# Tracing substitutions in a minibinder against D,D-heptose 1,7-bisphosphate phosphatase

The target, bacterial D,D-heptose 1,7-bisphosphate phosphatase: MSRRAVFADRDGTIIVEKGYLGHPDGVEMIDGALEALGTLQAAGFVIVVVTNQAGIAHGFYSRDDYQAVALRFVEELEAAGIVLDGMYFCPHKPDSCDCRKPSTGMYLRAAKELDIDLAASFYIGDKITDVKPGLVLGGQAILVRTGHGCESESDIPDSVRAVEDLSEASQVIIEEMAGRGDRFLRSPRSGIL

The starting 63-residue binder: MASREEILERYRRVFRRMARRISGSDEVDEEDISRLAEMFFEDPNMKIRRELTEIARRRRARR

Structure prediction before any mutation:
């Protein structure tokens, strides 16, 4: 029984974009991002972070530097009561792997390891490279205008929804789950889920 | 910068707290937590919640 996921980019979507972030002191949560992740997790979504980290291949920071940043990120999530289902990164330079976004390798690995229905899942990020995997995999892509999102918006197909931030993305996702077409709202007295 | 061992100890701490939240119990196997922290440190491309849930399940099974 495959599950629905929310795949989210880290930099520019969950945390403030800092370029090649190689030090944990630079981890800064975007306003509303923790609440959005909490809402999506409470709704039963598999929460997966998918991030390109080519700074490792470029030598701007080491694999250990990535681990220190990742630790600080996970600590911030835990303090807010959020437990990620998975976290996946690509340390490679362009054209040297099948995992670097917009390639789908990290998503395919997550689907196998976490039993995810990729076509029923959401794909959130601030760049065209975050959107394309969602389109290729038959899911629903959402561009956020945080990070590089404003610059990316002219490059996405009209079918891709652009929203202000992860908070708005979570609202859109929850509203779609609640059965905008009435499939999940069968009882007048039931709460919205 | 933080040493490798300092980073590993912080991963142990955060994963312990997560496992307790998932299980609803203060009891977690410290060897399992340490193994998870080392696994994540060596290969951060991994399942997190499922591993934590398995740790909690194994603790319960020991009676």
């Amino acid at each position: 029984m495959s599950r629905r996921a929310v795949f989210a980019d880290r930099d520019g979507t969950i945390i403030v974009e800092k370029g090649y972030l190689g030090h944990p002191d630079g981890v800064e949560m975007i306003d509303g991002a923790l609440e959005a992740l909490g809402t999506l997790q409470a709704a039963g979504f598999v929460i997966v972070v998918v991030t390109n980290q080519a700074g490792i291949a470029h030598g701007f920071y080491s694999r250990d530097d990535y681990q220190a940043v990742a630790l600080r990120f996970v600590e911030e999530l835990e303090a807010a009561g959020i437990v990620l289902d998975g976290m996946y990164f690509c340390p490679h330079k362009p054209d040297s792997c099948d995992c670097r976004k917009p390639s789908t390798g990290m998503y395919l690995r997550a689907a196998k390891e976490l039993d995810i229905d990729l076509a029923a899942s959401f794909y959130i990020g601030d760049k065209i490279t975050d959107v394309k995997p969602g389109l290729v995999l038959g899911g629903q892509a959402i561009l956020v205008r945080t990070g590089h999102g404003c610059e990316s918006e002219s490059d996405i197909p009209d079918s891709v929804r652009a929203v202000e931030d992860l908070s708005e993305a979570s609202q859109v996702i929850i509203e779609e789950m609640a059965g905008r077409g009435d499939r999940f709202l069968r009882s007048p007295r039931s709460g919205i889920l | 910068m933080a040493s490798r061992e300092e980073i590993l100890e912080r991963y142990r701490r955060v994963f312990r707290r997560m496992a307790r939240r998932i299980s609803g119990s203060d009891e977690v196997d410290e060897e399992d937590i340490s193994r998870l922290a080392e696994m994540f440190f060596e290969d951060p491309n991994m399942k997190i919640r499922r591993e934590l849930t398995e740790i909690a399940r194994r603790r319960r099974a020991r009676r």

The binder's first helix lay along the target helix spanning Asp64 to Glu78. The end of its second helix met target Gln67, while the following loop and third helix reached target Val83 to Phe89, Arg109, Glu113 and Leu114.

All structures and outcomes here were computed, not measured. Each mutant was built from, and compared with, the best design up to that point, called the parent sequence.

## 1. R4N+N45I+R50L

With R4N+N45I+R50L, predicted binding went down. Binder Asn4 lacked arginine's salt bridge to target Asp64. Ile45 still rested against target Tyr88 and Phe89 but lost the hydrogen bonds to Phe89 and Arg109. Leu50 gave up those to the target backbone at Glu113 and Leu114. These polar losses probably added up, and the parent sequence stayed.

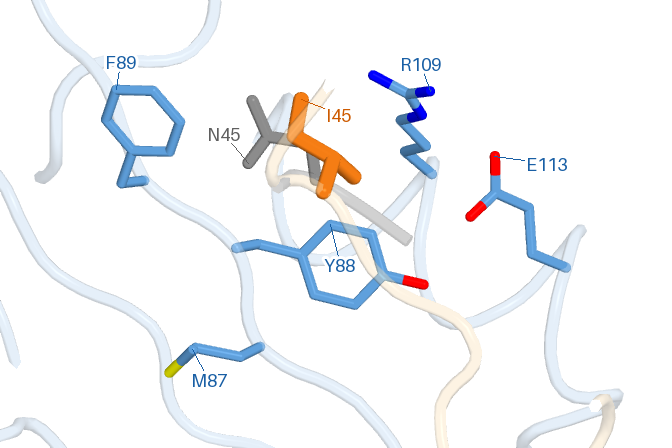
N45I near target Tyr88, Phe89 and Arg109, with the old side chain gray, the new one orange and target residues blue. Throughout, dashed lines are the polar contacts of just the one model drawn; a bond that most other predictions lack is treated as absent in the text.

## 2. F40I

The F40I mutant was expected to bind on par with the parent sequence. At the end of the binder's second helix, Ile40 kept the backbone hydrogen bond to target Gln67 but lost contact with Met87. Binder Ile48 now touched that methionine, perhaps compensating for the missing ring. The substitution was not kept.

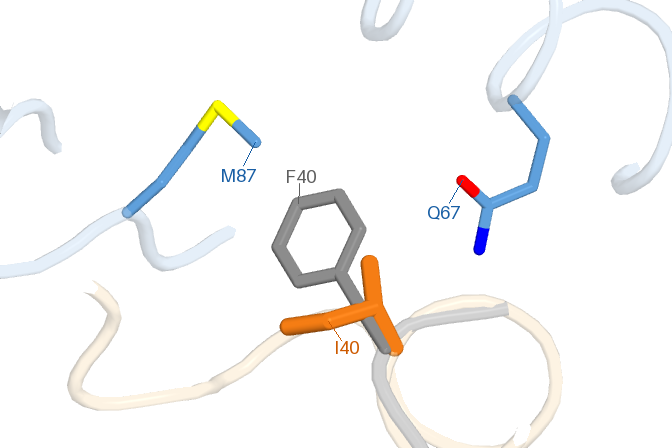
F40I beside target Gln67 and Met87.

## 3. R21L+F41S

Applying R21L+F41S lowered predicted binding. Binder Leu21 still touched target Gly81 but could not replace arginine's salt bridge and hydrogen bond to Glu78. The small Ser41 kept its backbone bond to target Gln67 without packing against it. Either loss could have mattered, and both substitutions were dropped.

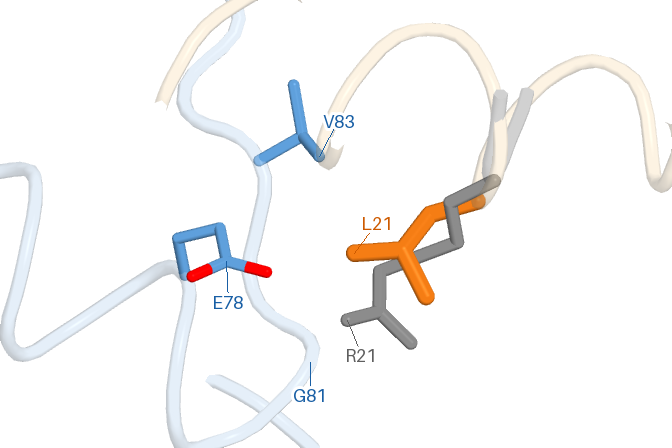
R21L beside target Glu78, Gly81 and Val83.

## 4. R10E+Y11E+P44L

The R10E+Y11E+P44L mutant was predicted to be a far weaker binder than the parent sequence, and was discarded. It had no reliable pose, so only the old contacts offered clues. Binder Arg10 had paired with target Glu75, which glutamate would likely repel. Tyr11 had hydrogen-bonded to target Gln67 and the Leu71 backbone, while Pro44 had nestled against target Tyr66, Gln67 and Phe89.

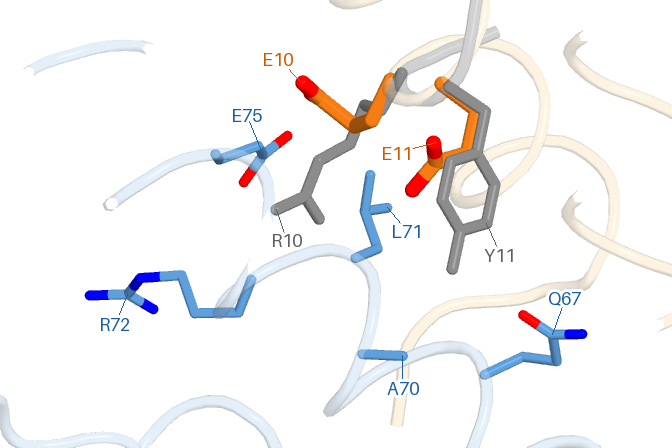
Y11E and R10E, laid onto the earlier design's pose, near target Gln67, Leu71 and Glu75.

## 5. K47P

Modelled binding for K47P seemed higher than for the parent sequence. Like lysine, binder Pro47 lay against target Glu113 and Leu114. Nearby, binder Arg49 moved its backbone hydrogen bond from target Leu84 to Asp85, and binder Arg50 no longer sat close to the like-charged target Arg3. Proline restricts the backbone, so it may have steadied the loop entering the third helix. This mutant became the parent sequence.

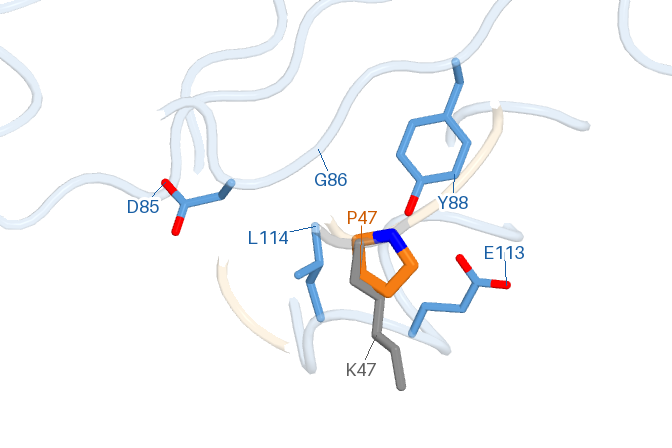
K47P beside target Tyr88, Glu113 and Leu114.

## 6. R17G+M18V+P47K

With R17G+M18V+P47K, predicted binding fell sharply, and no trustworthy pose emerged. Binder Arg17 had formed a salt bridge with target Glu78, and Met18 had covered target Val74, Glu78 and Val83. Glycine and valine are shorter and less favorable in helices. Since Lys47 had supported a pose earlier, the reversion alone seemed an unlikely explanation. Nothing was carried forward.

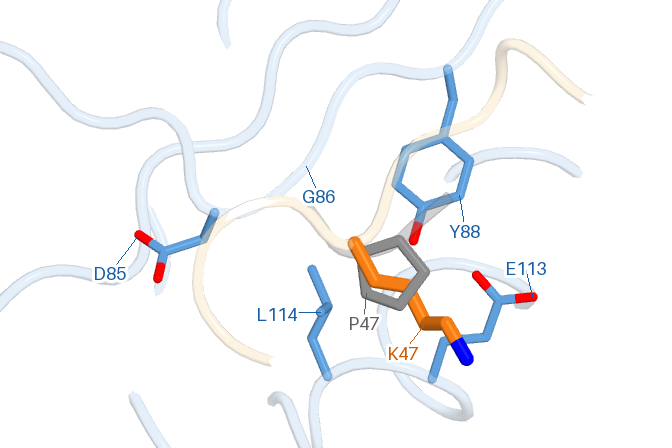
P47K beside target Tyr88, Glu113 and Leu114.

## 7. M18Q+F41L

The M18Q+F41L mutant was expected to bind more strongly than the parent sequence. Binder Gln18 retained only methionine's contact with target Val83. Leu41 packed against target Gln67, where Phe41 had by then held just a backbone hydrogen bond. Elsewhere, binder Ile48 reached target Gly86, while binder Met46 lost its backbone bond to Met87. Leucine's fit may have helped, though its effect was not isolated. Both substitutions were kept.

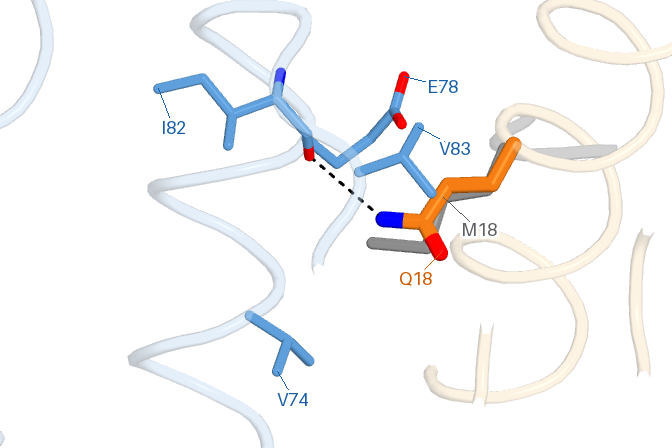
M18Q among target Val74, Glu78, Ile82 and Val83.

## 8. I7M+R13E+R50K

Introducing I7M+R13E+R50K raised predicted binding. Binder Ile7 had touched only target Leu71, whereas the longer, flexible Met7 also spread over Gln67 and Ala68. Position 13 made no lasting target contact with either side chain, and Lys50 lost arginine's hydrogen bond to the target's Glu113 backbone. Binder Arg17 also lost its salt bridge to target Glu78. Broader packing was a plausible source of the gain, and the whole set was carried forward.

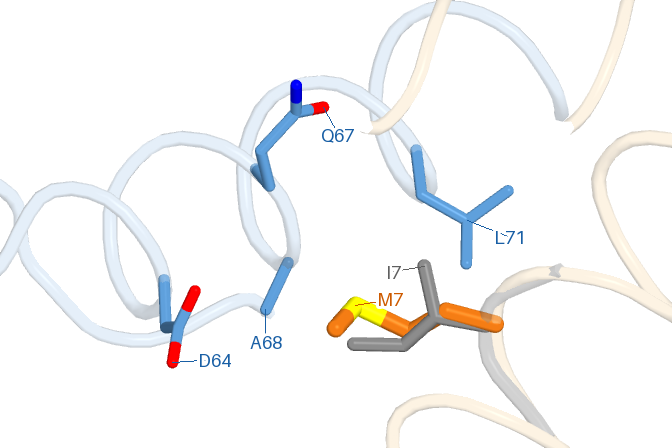
I7M beside target Asp64, Gln67, Ala68 and Leu71.

## 9. L41H

Built from that parent sequence, L41H was the weaker binder in the prediction. Binder His41 preserved the backbone bond to target Gln67 but lost the packing. Binder Tyr11 also lost its bond to the target's Leu71 backbone, and binder Val14 left Val74. As with serine earlier, a polar side chain seemed a poor fit here, so leucine stayed.

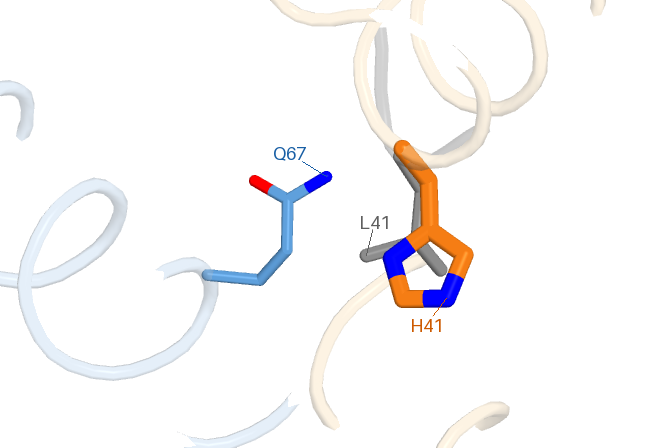
L41H beside target Gln67.

## 10. R12A+R17E+M46A

Modelled binding for R12A+R17E+M46A seemed lower than for the parent sequence. Binder position 12 had no stable target contact before or after. Ala46 made a backbone hydrogen bond to target Met87, which methionine had only grazed. However, Glu17 placed a negative charge beside target Glu78, and that repulsion may have outweighed the new bond. The mutant was set aside.

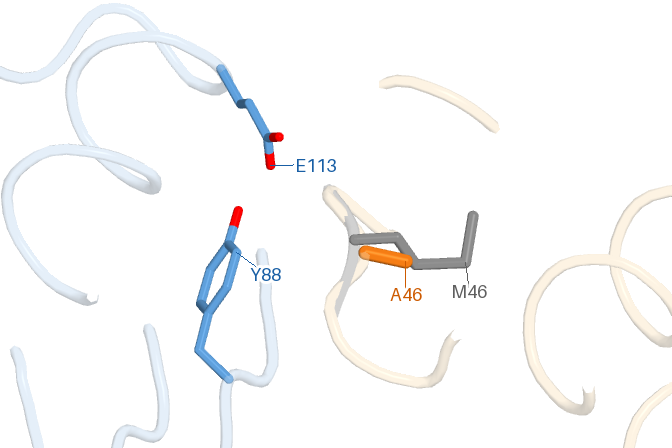
M46A near target Tyr88 and Glu113.

## 11. V14A+S34T+P47N

With V14A+S34T+P47N, predicted binding dropped steeply. Binder Ala14 touched target Glu78 in place of Val74 and Glu75, while position 34 remained without steady target contacts. Asn47 kept proline's contacts and added a hydrogen bond to the target's Glu113 backbone. The contacts did not readily explain so large a fall, though a looser loop would fit the K47P result. The parent sequence stood.

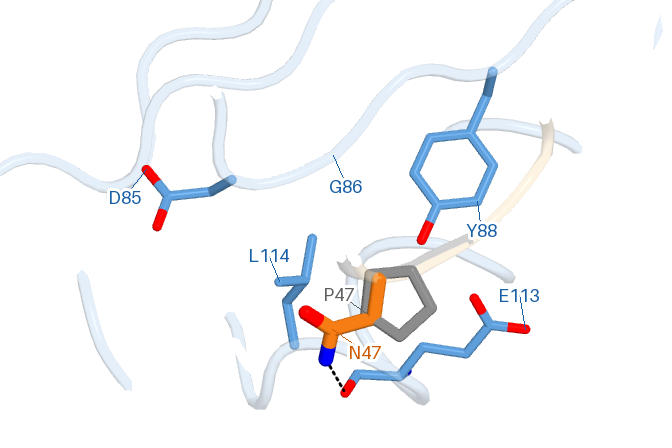
P47N beside target Tyr88, Glu113 and Leu114.

## 12. R16K+E27D+D32E

The R16K+E27D+D32E mutant was expected to bind more tightly than the parent sequence, and replaced it. Each substitution conserved charge, and none of these binder positions consistently touched the target before or after. The only contact change was binder Val14 leaving target Val74, so the interface did not explain the gain.

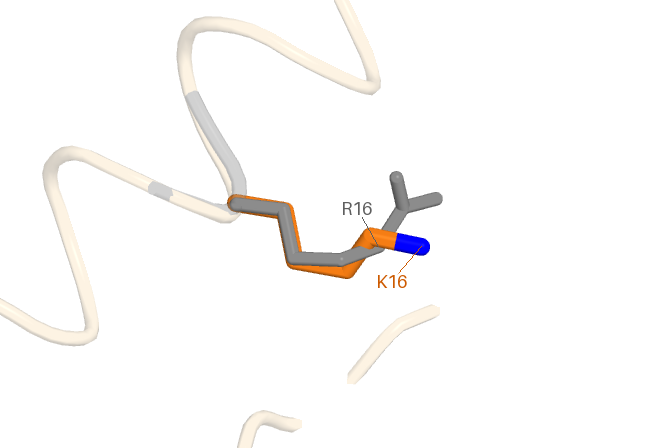
R16K, with no target residue close enough to draw.

## 13. R21L+D43Y+N45A

Applying R21L+D43Y+N45A left predicted binding about flat. Binder Leu21 again lost the bonds to target Glu78. Tyr43 traded aspartate's salt bridge with target Arg109 for packing against Arg63 and Phe89. Ala45 lost the hydrogen bond to target Phe89 but, unlike Ile45, kept its backbone bond to Arg109. New packing may have offset the polar losses. None of these substitutions was kept.

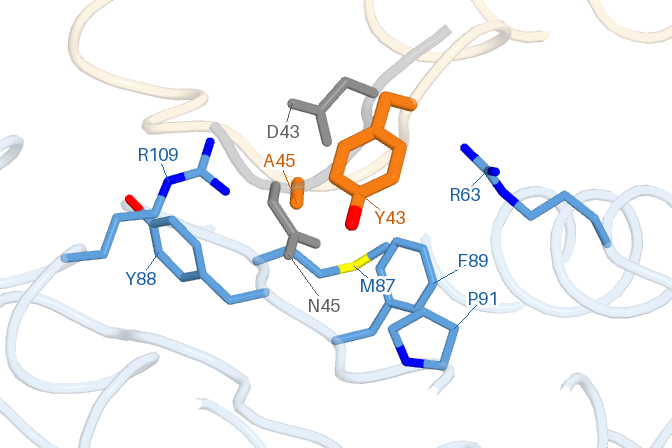
N45A and D43Y near target Arg63, Tyr88, Phe89 and Arg109.

## 14. S23A+L36F

Made from the same parent sequence, S23A+L36F was the stronger binder in the prediction and was carried forward. Neither binder position held a steady target contact, before or after. Elsewhere, binder Arg4 regained its salt bridge to target Asp64, binder Gln18 hydrogen-bonded to the Ile82 backbone, and binder Arg49 lost its backbone bond to Asp85. Alanine's helix preference or phenylalanine's bulk may have adjusted the fold.

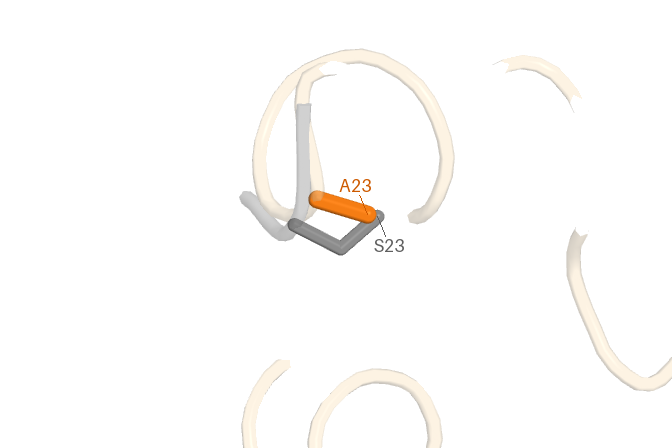
S23A, with no target residue near enough to show.

## 15. M1T+E42W

Modelled binding for M1T+E42W seemed level with the parent sequence. Binder Met1 had packed against target His23, Pro24 and Ala68, whereas the shorter Thr1 only skimmed that area. Glu42 had grazed target Gln67, and Trp42 merely grazed Arg63. Both positions appeared peripheral, and the parent sequence stayed.

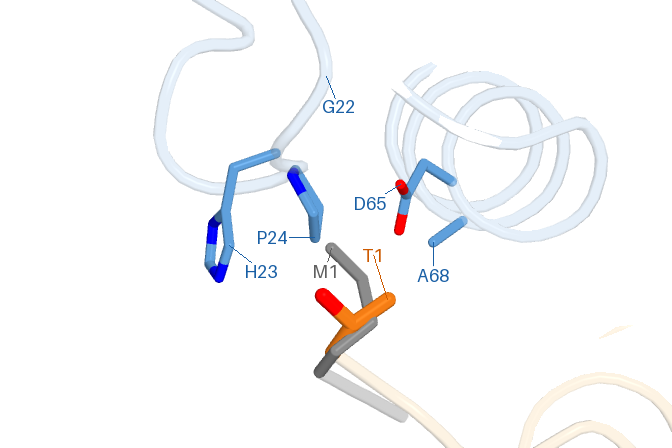
M1T near target His23, Pro24, Asp65 and Ala68.

## The resulting design

Mutant 14 was the best overall, with a confidently modelled interface and far better predicted binding than the start. It carried I7M+R13E+R16K+M18Q+S23A+E27D+D32E+L36F+F41L+K47P+R50K.

Its sequence: MASREEMLERYREVFKRQARRIAGSDDVDEEEISRFAEMFLEDPNMPIRKELTEIARRRRARR

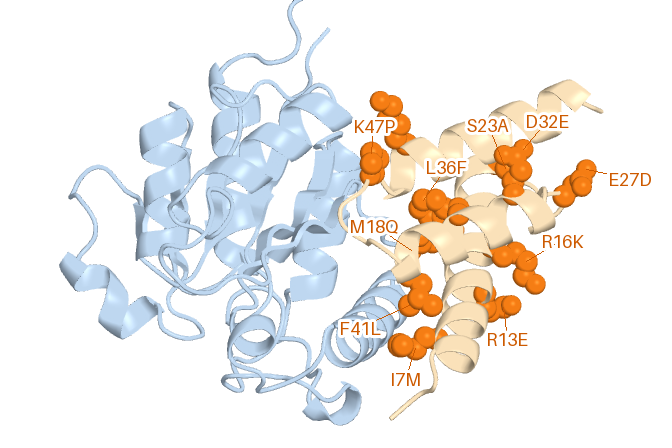
The final complex, with the target pale blue, the binder pale orange and side chains that differ from the start as orange spheres.

## What this target wants from a binder

Along the target helix, the predictions favored nonpolar packing around Gln67, Ala68 and Leu71, supplied by binder Met7, Tyr11 and Leu41, with the tyrosine adding hydrogen bonds. Binder Val14 and Gln18 extended the interface toward target Glu75 and Val83. Arginines at binder positions 4, 10 and 21 complemented target Asp64, Glu75 and Glu78, although Arg21 was replaceable in one combination.

Along target Leu84 to Phe89, the favored designs used binder Phe40, Pro44 and Asn45 for packing, with isoleucine also tolerated at 40, and backbone hydrogen bonds from binder Ile48 and Arg49. Proline was preferred at binder position 47, against target Glu113 and Leu114.

The predictions argued against polar residues at binder position 41 and, less directly, against acids facing target Glu75 or Glu78 and small side chains at binder positions 14, 17 and 18. Only K47P, F40I and L41H were tested alone, so the other preferences remained inferences from contacts and combined substitutions.